# Designing a minibinder for immunoglobulin superfamily member 11-like

The target is immunoglobulin superfamily member 11-like isoform X1, from Micropterus.

Target sequence: MFNLQVTSTTMQLLALACLCLLTRSGTTFADEHEPVTIKVNKMSDVILPCSLGTNEDIESKLFVWKKSGQKAVFYYDEHDGFGLGRFKGRVSHFPDGLKYGNASIIIRNTKLSDSGNYICDFPRLQPRQKFHIQLVVEPLILKVKKGRDVVLPCSLSSKENIEFKRFDWKKDGQKKVFLYDVGTHYNNGRAGQAWQFKGRVSHFPDELKYGNASITIRNTKVIDSGVYTCDFPDLQPSQIINIQLVVVVVGGECFH

Starting binder sequence: MARFRVDLRNPDDRLAIARGRAYLQGDEDGERLADRLIARMSDAETRRMFRLYLGYAEEQERRQ

This is the structural model for those sequences.
């Protein structure tokens, strides 16, 4: 009896989702119907976008970030912005963007428990609108067979051009894997690159203009297993992306 | 630094704290109630509500 109504409602939801995606192509404005979904690796930093489409100055405004069904995340009131509860010291905003309506926040060192639906709210805005973001924090574990190549993905969500920026890759917080610095890269043991990676790491030069700092580790070894960080120290704000690599031996328990 | 002094003997402060909690910590029903209340409040009243709750919450954290 109501199958057509369910189908019609489903089609209406799909149409609204498509419209919201089009308006979110770099826009600062989202209605409450269709949240933006952002996926990030555990321990990585993530930007939760929120910008007014009017680009009005919000330096003197009140805005609040909430996690739906839970405690407030970030509070901004007249030049004073700070994280709350378990977000103290891990969340900040973008002061230079406030005059252009940018109320975005960055959550650093994300945890699995940070996953959820976030709301950016301007309680005094008329008409009042709330911006919804679904955050998914997940472990990124890449498994590769010993001797195969692996791509460690690292792409900025902004897709900003990084050809003239710096990014570096480290293993386990300290071992230098790959350094790129304004058109120069170091893969031959220079700039303190760890000996285990010498000559085995490459990047994607044609992708730099789209914010892609991914690397390939060739001929992977079991000792390559570990936690890799991709760090953009010169960005405003700086960002870190984390990946766990597991190099496995094929054929189980026998090694020849 | 203290955000605001909170006087729990003052019924106006207690009411502001309860409203701030409903908005900042409430479930969906509490959030909807707080949204209706904010719509009828001045800008100064809204900021006072949040500042008082945040001061109260900060003080409770220090006592643990």

All structures and binding outcomes here are computed predictions, not measurements.

## Helices 2 and 3 and the target's charged residues

The first variant combines D35->Q and R47->Q. On binder helix 2, D35 forms salt bridges with target R128 and K130, close to the like-charged D121. On helix 3, R47 pairs with target D77, lies against L62 and hydrogen-bonds to the S60 backbone. The predicted affinity falls far below that of the starting design, which remains the parent sequence. The variant cannot be placed reliably on the target. Lost charge pairing is a plausible cause, though either change could be responsible.

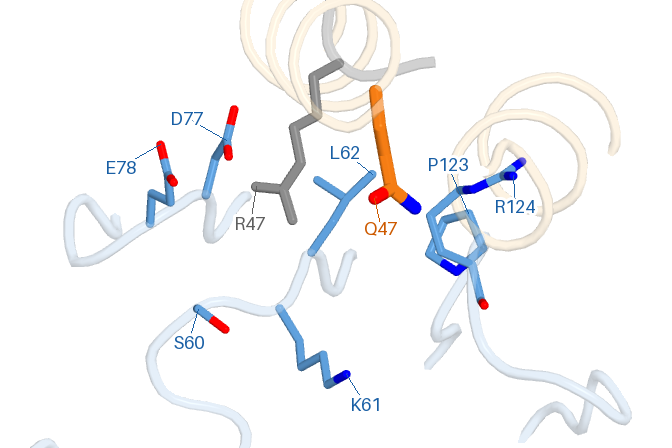
R47->Q laid onto the parent pose, with the old side chain gray, the new one orange and target residues, including S60, L62 and D77, blue. Throughout, dashed lines are the polar contacts of just the one model drawn; the text counts only contacts that most of the models share.

Next come L33->Q, at a helix 2 position without steady target contact, and R47->I, replacing the same arginine beside target S60, L62 and D77. The pair is predicted to improve binding, and this variant becomes the parent sequence. Binder I47 rests against target L62 and D77, while Q33 stays out of the interface. Binder R51 and L54 gain contact with target Y75 and F82, respectively, although binder R3 loses its contacts and T46 its hydrogen bond. Helix 3 may sit better with a compact, nonpolar residue at 47.

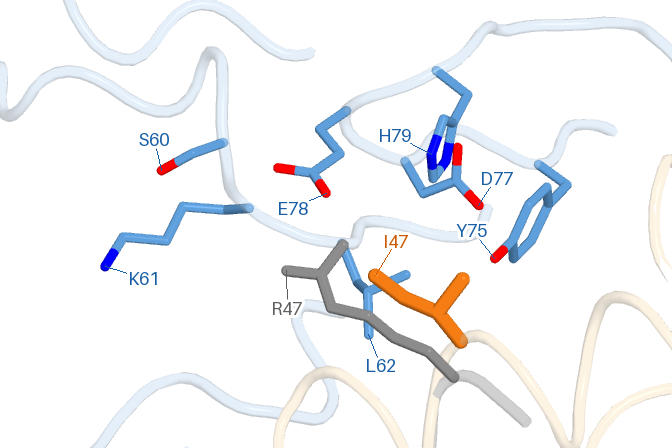
R47->I beside target S60, L62, Y75 and D77.

D43->E lengthens the helix 3 acid that pairs with target R124. The modelled strength of binding stays about the same, and the parent keeps D43. Glutamate preserves the salt bridge and also reaches target L62, while binder D35 loses its bridge to target K130. Charge seems to matter more than length here.

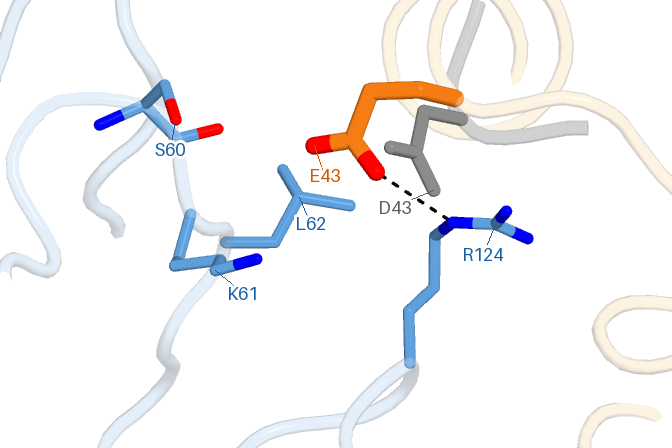
D43->E with target L62 and R124.

## The target's A72 backbone, Y75 surface and R124 loop

L24->A comes with A39->Q. Binder L24, on helix 1, lies against target A72, and their backbones share a hydrogen bond; binder A39 only grazes target R124. The computed affinity trails the parent's by a wide margin, so neither change is kept. Q39 still only grazes R124, whereas A24 loses the hold on A72 and merely brushes target Q70 and K71. Alanine has the same backbone groups as leucine, so the larger side chain may be what positions them for bonding, although a cost from Q39 cannot be excluded.

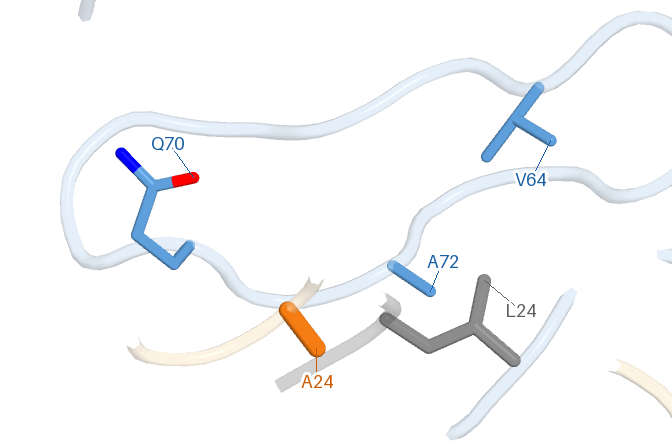
L24->A near target V64, Q70 and A72.

M41->D changes a binder loop residue with a backbone hydrogen bond to target R124, and R51->K changes a helix 3 residue that leans on target Y75 and pairs with D77. Together they are expected to impair binding severely, and both are dropped. No dependable pose emerges. Lysine keeps the charge but lacks arginine's flat guanidinium group, which suits aromatic neighbours; alternatively, aspartate may disturb the binder loop.

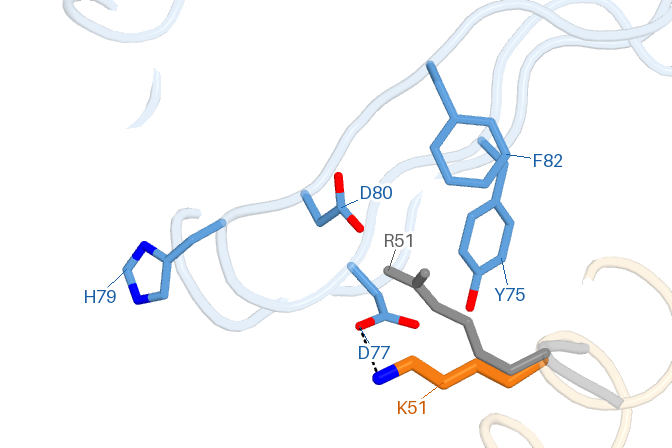
R51->K among target Y75, D77, D80 and F82.

F50->L alters the helix 3 residue that sits against target L62, Y75 and P123. For this variant the predicted strength of binding grows, and it becomes the parent sequence. Leucine keeps target L62 and Y75 but gives up P123, and binder D35 now also rests against target R128. The gain belongs to this single change. Perhaps a smaller, more flexible hydrophobic side chain lets the helix settle more comfortably than the ring does.

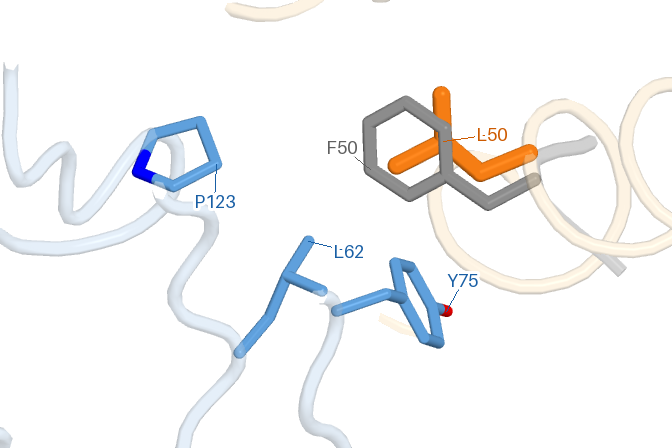
F50->L against target L62, Y75 and P123.

The next variant carries S42->Y and T46->E. Binder S42 is a loop residue just within reach of target R124, and binder T46 nestles against target L62 and R124. The expected affinity is far below the parent's, and the variant is set aside. Its placement is too uncertain to read contacts from. An acid near arginine might look attractive, but either larger side chain could crowd this spot.

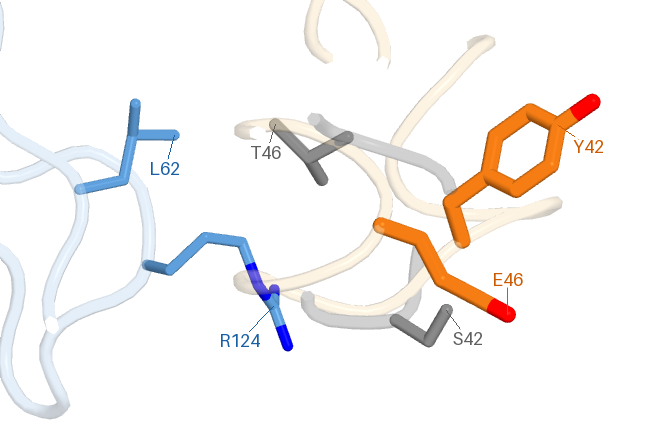
T46->E and S42->Y laid onto the parent pose, with target L62 and R124.

## Around target D77 and D121

R21->Q changes a helix 1 residue with no lasting target contact, while I47->R restores arginine where isoleucine touches target D77. The combination is predicted to impair binding greatly, and the parent stands. Binder R47 regains the target S60 backbone and forms salt bridges with D77 and E78, but binder I38 comes off target P123 and binder R51 off target Y75. The added polar bonds may not repay that lost packing. R21->Q could also affect the binder's own fold.

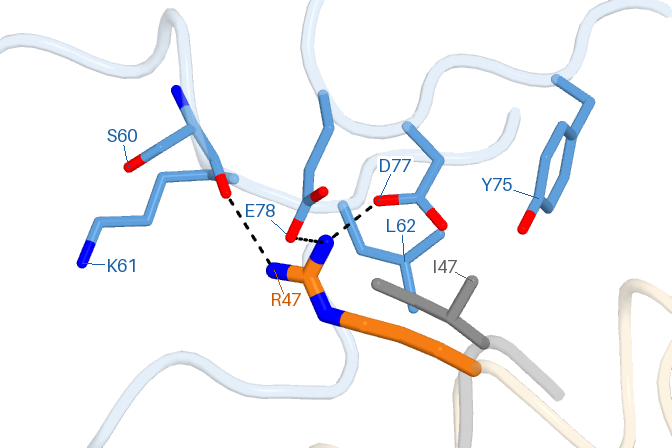
I47->R with target S60, Y75, D77 and E78.

Y23->M replaces a helix 1 tyrosine that lies across target V64, K66 and P123, with a hydrogen bond to D121 and a backbone hydrogen bond to K66. The computed strength of binding shrinks sharply, so tyrosine stays. There is no trustworthy pose for the variant. Methionine is hydrophobic but has neither ring nor hydroxyl, and this partly polar site plausibly uses both.

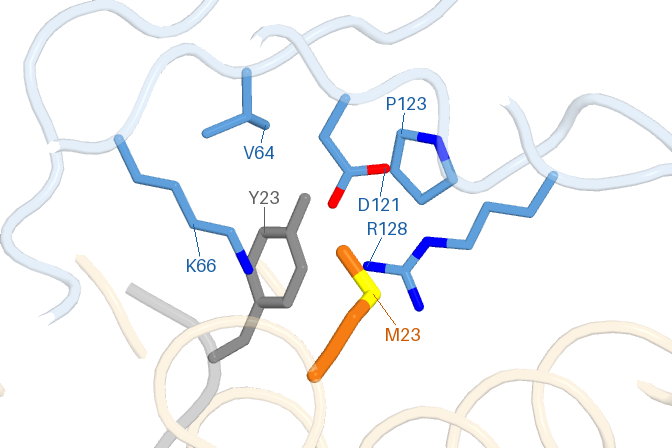
Y23->M among target V64, K66, D121 and P123.

I47->H and L50->V come together on helix 3, where I47 touches target D77 and L50 touches target L62 and Y75. The predicted affinity lags far behind the parent's, and neither is retained. Histidine hydrogen-bonds to D77 and valine keeps leucine's partners, so the local contacts do not explain the drop. Elsewhere, binder Y23, R51 and L54 lose their packing against target K66, Y75 and F82, respectively, which suggests a poorer overall fit.

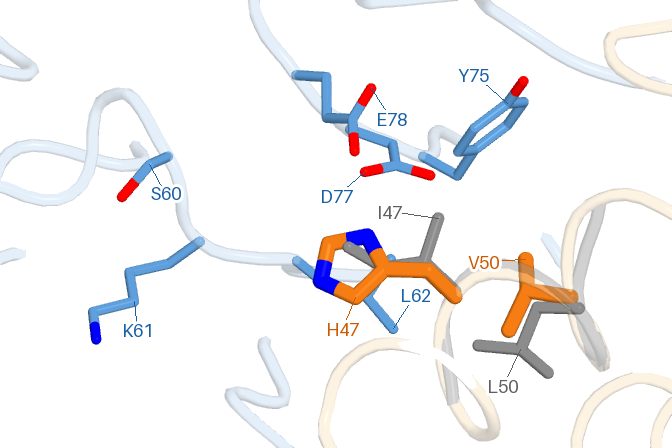
I47->H and L50->V near target L62, Y75 and D77, with the parent laid onto the new pose.

R51->E reverses the charge of the binder arginine that now spans target Y75 and F82 and pairs with D77. This is predicted to weaken binding a great deal, and R51 is kept. Glutamate touches and hydrogen-bonds to Y75, but puts a negative charge beside D77. Repulsion in place of a salt bridge is the likely cost, even though binder R3 now pairs with that target aspartate.

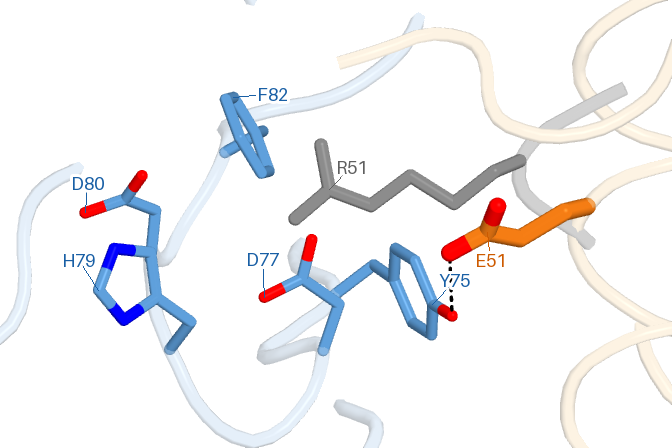
R51->E beside target Y75, D77, D80 and F82.

## The binder's N-terminal loop and helices 1 and 3

R3->I is paired with Q25->F. In the parent, loop residue R3 has no consistent target partner, and Q25 on helix 1 lies along target K71. The modelled strength of binding grows, and both changes enter the parent sequence. Binder I3 meets target H79, binder F25 covers target K71 and A72, and binder M1 reaches target F82. Extra nonpolar contact in these separate places may explain the gain, but the credit cannot be divided between the changes.

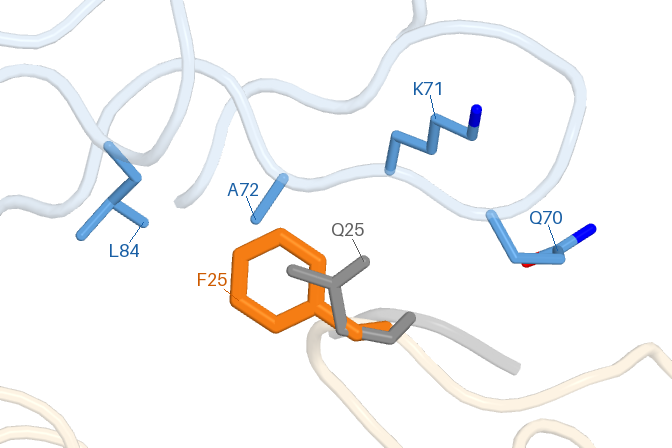
Q25->F with target Q70, K71, A72 and L84.

Y23->Q and R51->M replace the tyrosine set among target V64, K66, D121 and P123, and the arginine that lies on target Y75 and F82 and now bridges to D77 and D80. The expected affinity falls far short of the parent's, so both are discarded. No reliable arrangement of the complex is found. Losing the ring at 23 or the positive charge at 51 would each fit the earlier single changes.

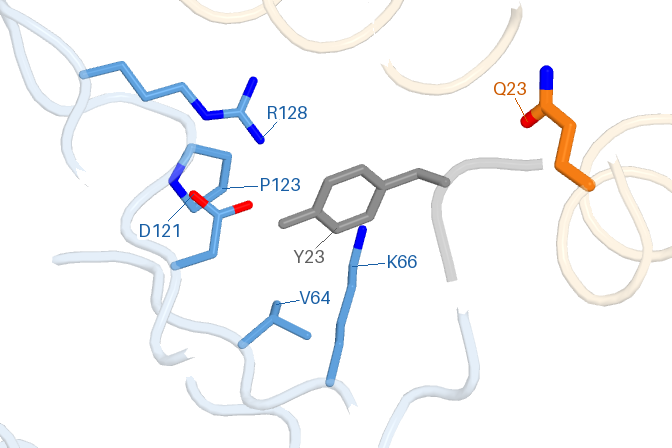
Y23->Q laid onto the parent pose, with target V64, K66, D121 and P123.

I3->T and I47->K put polar residues in place of the isoleucines touching target H79 and D77, respectively. They are expected to impair binding, though less drastically, and the parent is unchanged. Binder T3 has no steady contact. Binder K47 still touches target D77 and bonds to E78 and the S60 backbone, while binder R51 leaves target F82. Again, new polar bonds at 47 seem not to offset packing lost elsewhere.

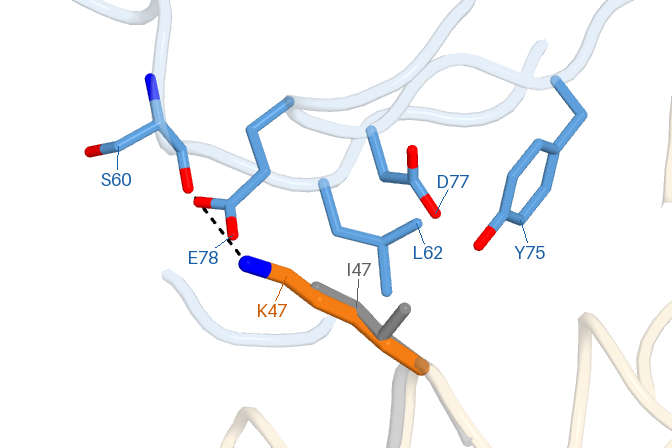
I47->K near target S60, D77 and E78.

Y23->K with I47->K places lysines at the tyrosine's site between target V64, K66, D121 and P123 and at the isoleucine's site by target D77. The predicted strength of binding shrinks greatly, and neither is carried forward. Binder K47 pairs with D77, but the pose shifts. Binder K23 bonds to the target P123 backbone and sits near the like-charged R128, while binder L24 and F25 lose target A72. The tyrosine may be what keeps helix 1 in register.

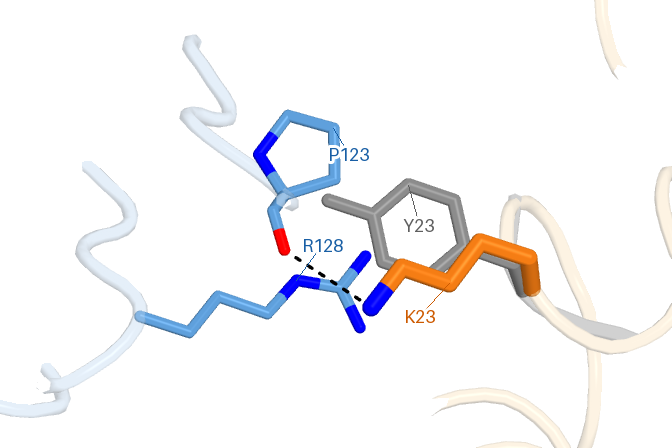
Y23->K with target P123 and R128, the parent laid onto the new pose.

D43->R reverses the charge of the helix 3 aspartate that lies against target R124 and pairs with it. The computed affinity trails the parent's by a long way, and D43 stays. The arginine turns to target E78 and the S60 backbone instead. Since glutamate is tolerated here, losing the acid's pairing with R124 is the likeliest explanation.

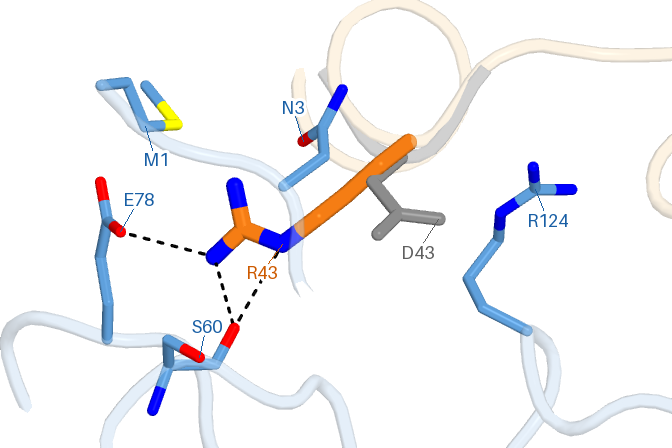
D43->R with target S60, E78 and R124.

## The interface as a whole

The best design carries R3->I, Q25->F, L33->Q, R47->I and F50->L. It is predicted to bind far better than the starting design, with a confidently modelled interface.

Final binder sequence: MAIFRVDLRNPDDRLAIARGRAYLFGDEDGERQADRLIARMSDAETIRMLRLYLGYAEEQERRQ

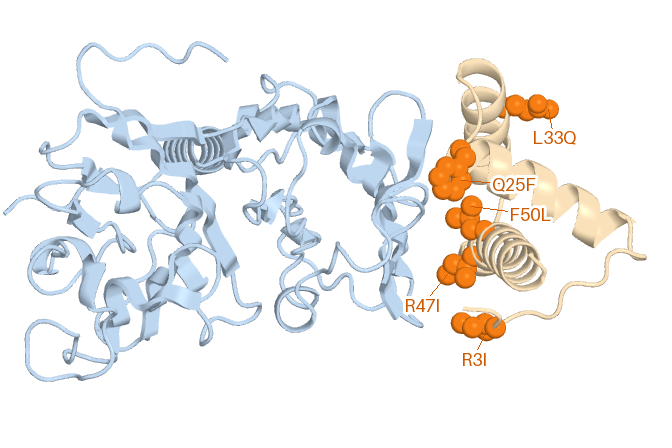
The final complex, with the target pale blue, the binder pale orange and side chains that differ from the start as orange spheres.

On binder helix 1, the predictions favor tyrosine at 23, offering a ring to target V64, K66 and P123 and a hydrogen bond to D121. They also lean toward bulky nonpolar residues at 24 and 25 by target K71 and A72, and isoleucine at loop position 3 by target H79, though that evidence comes from paired changes.

On helix 3, they favor an acid at 43 for target R124, leucine at 50 for target L62 and Y75, and arginine at 51, which serves both the aromatic Y75 and F82 and the acidic D77 and D80 of the target. Isoleucine appears preferable at 47, although that position is never changed alone. Binder E31, D35, I38, M41, T46 and L54 also line the interface, but their individual importance is untested.

The predictions argue against replacing binder Y23, reversing the charge at 43 or 51, and enlarging 42 and 46 together. They also caution against adding a salt bridge or hydrogen bond at 47 when the surrounding packing comes loose with it.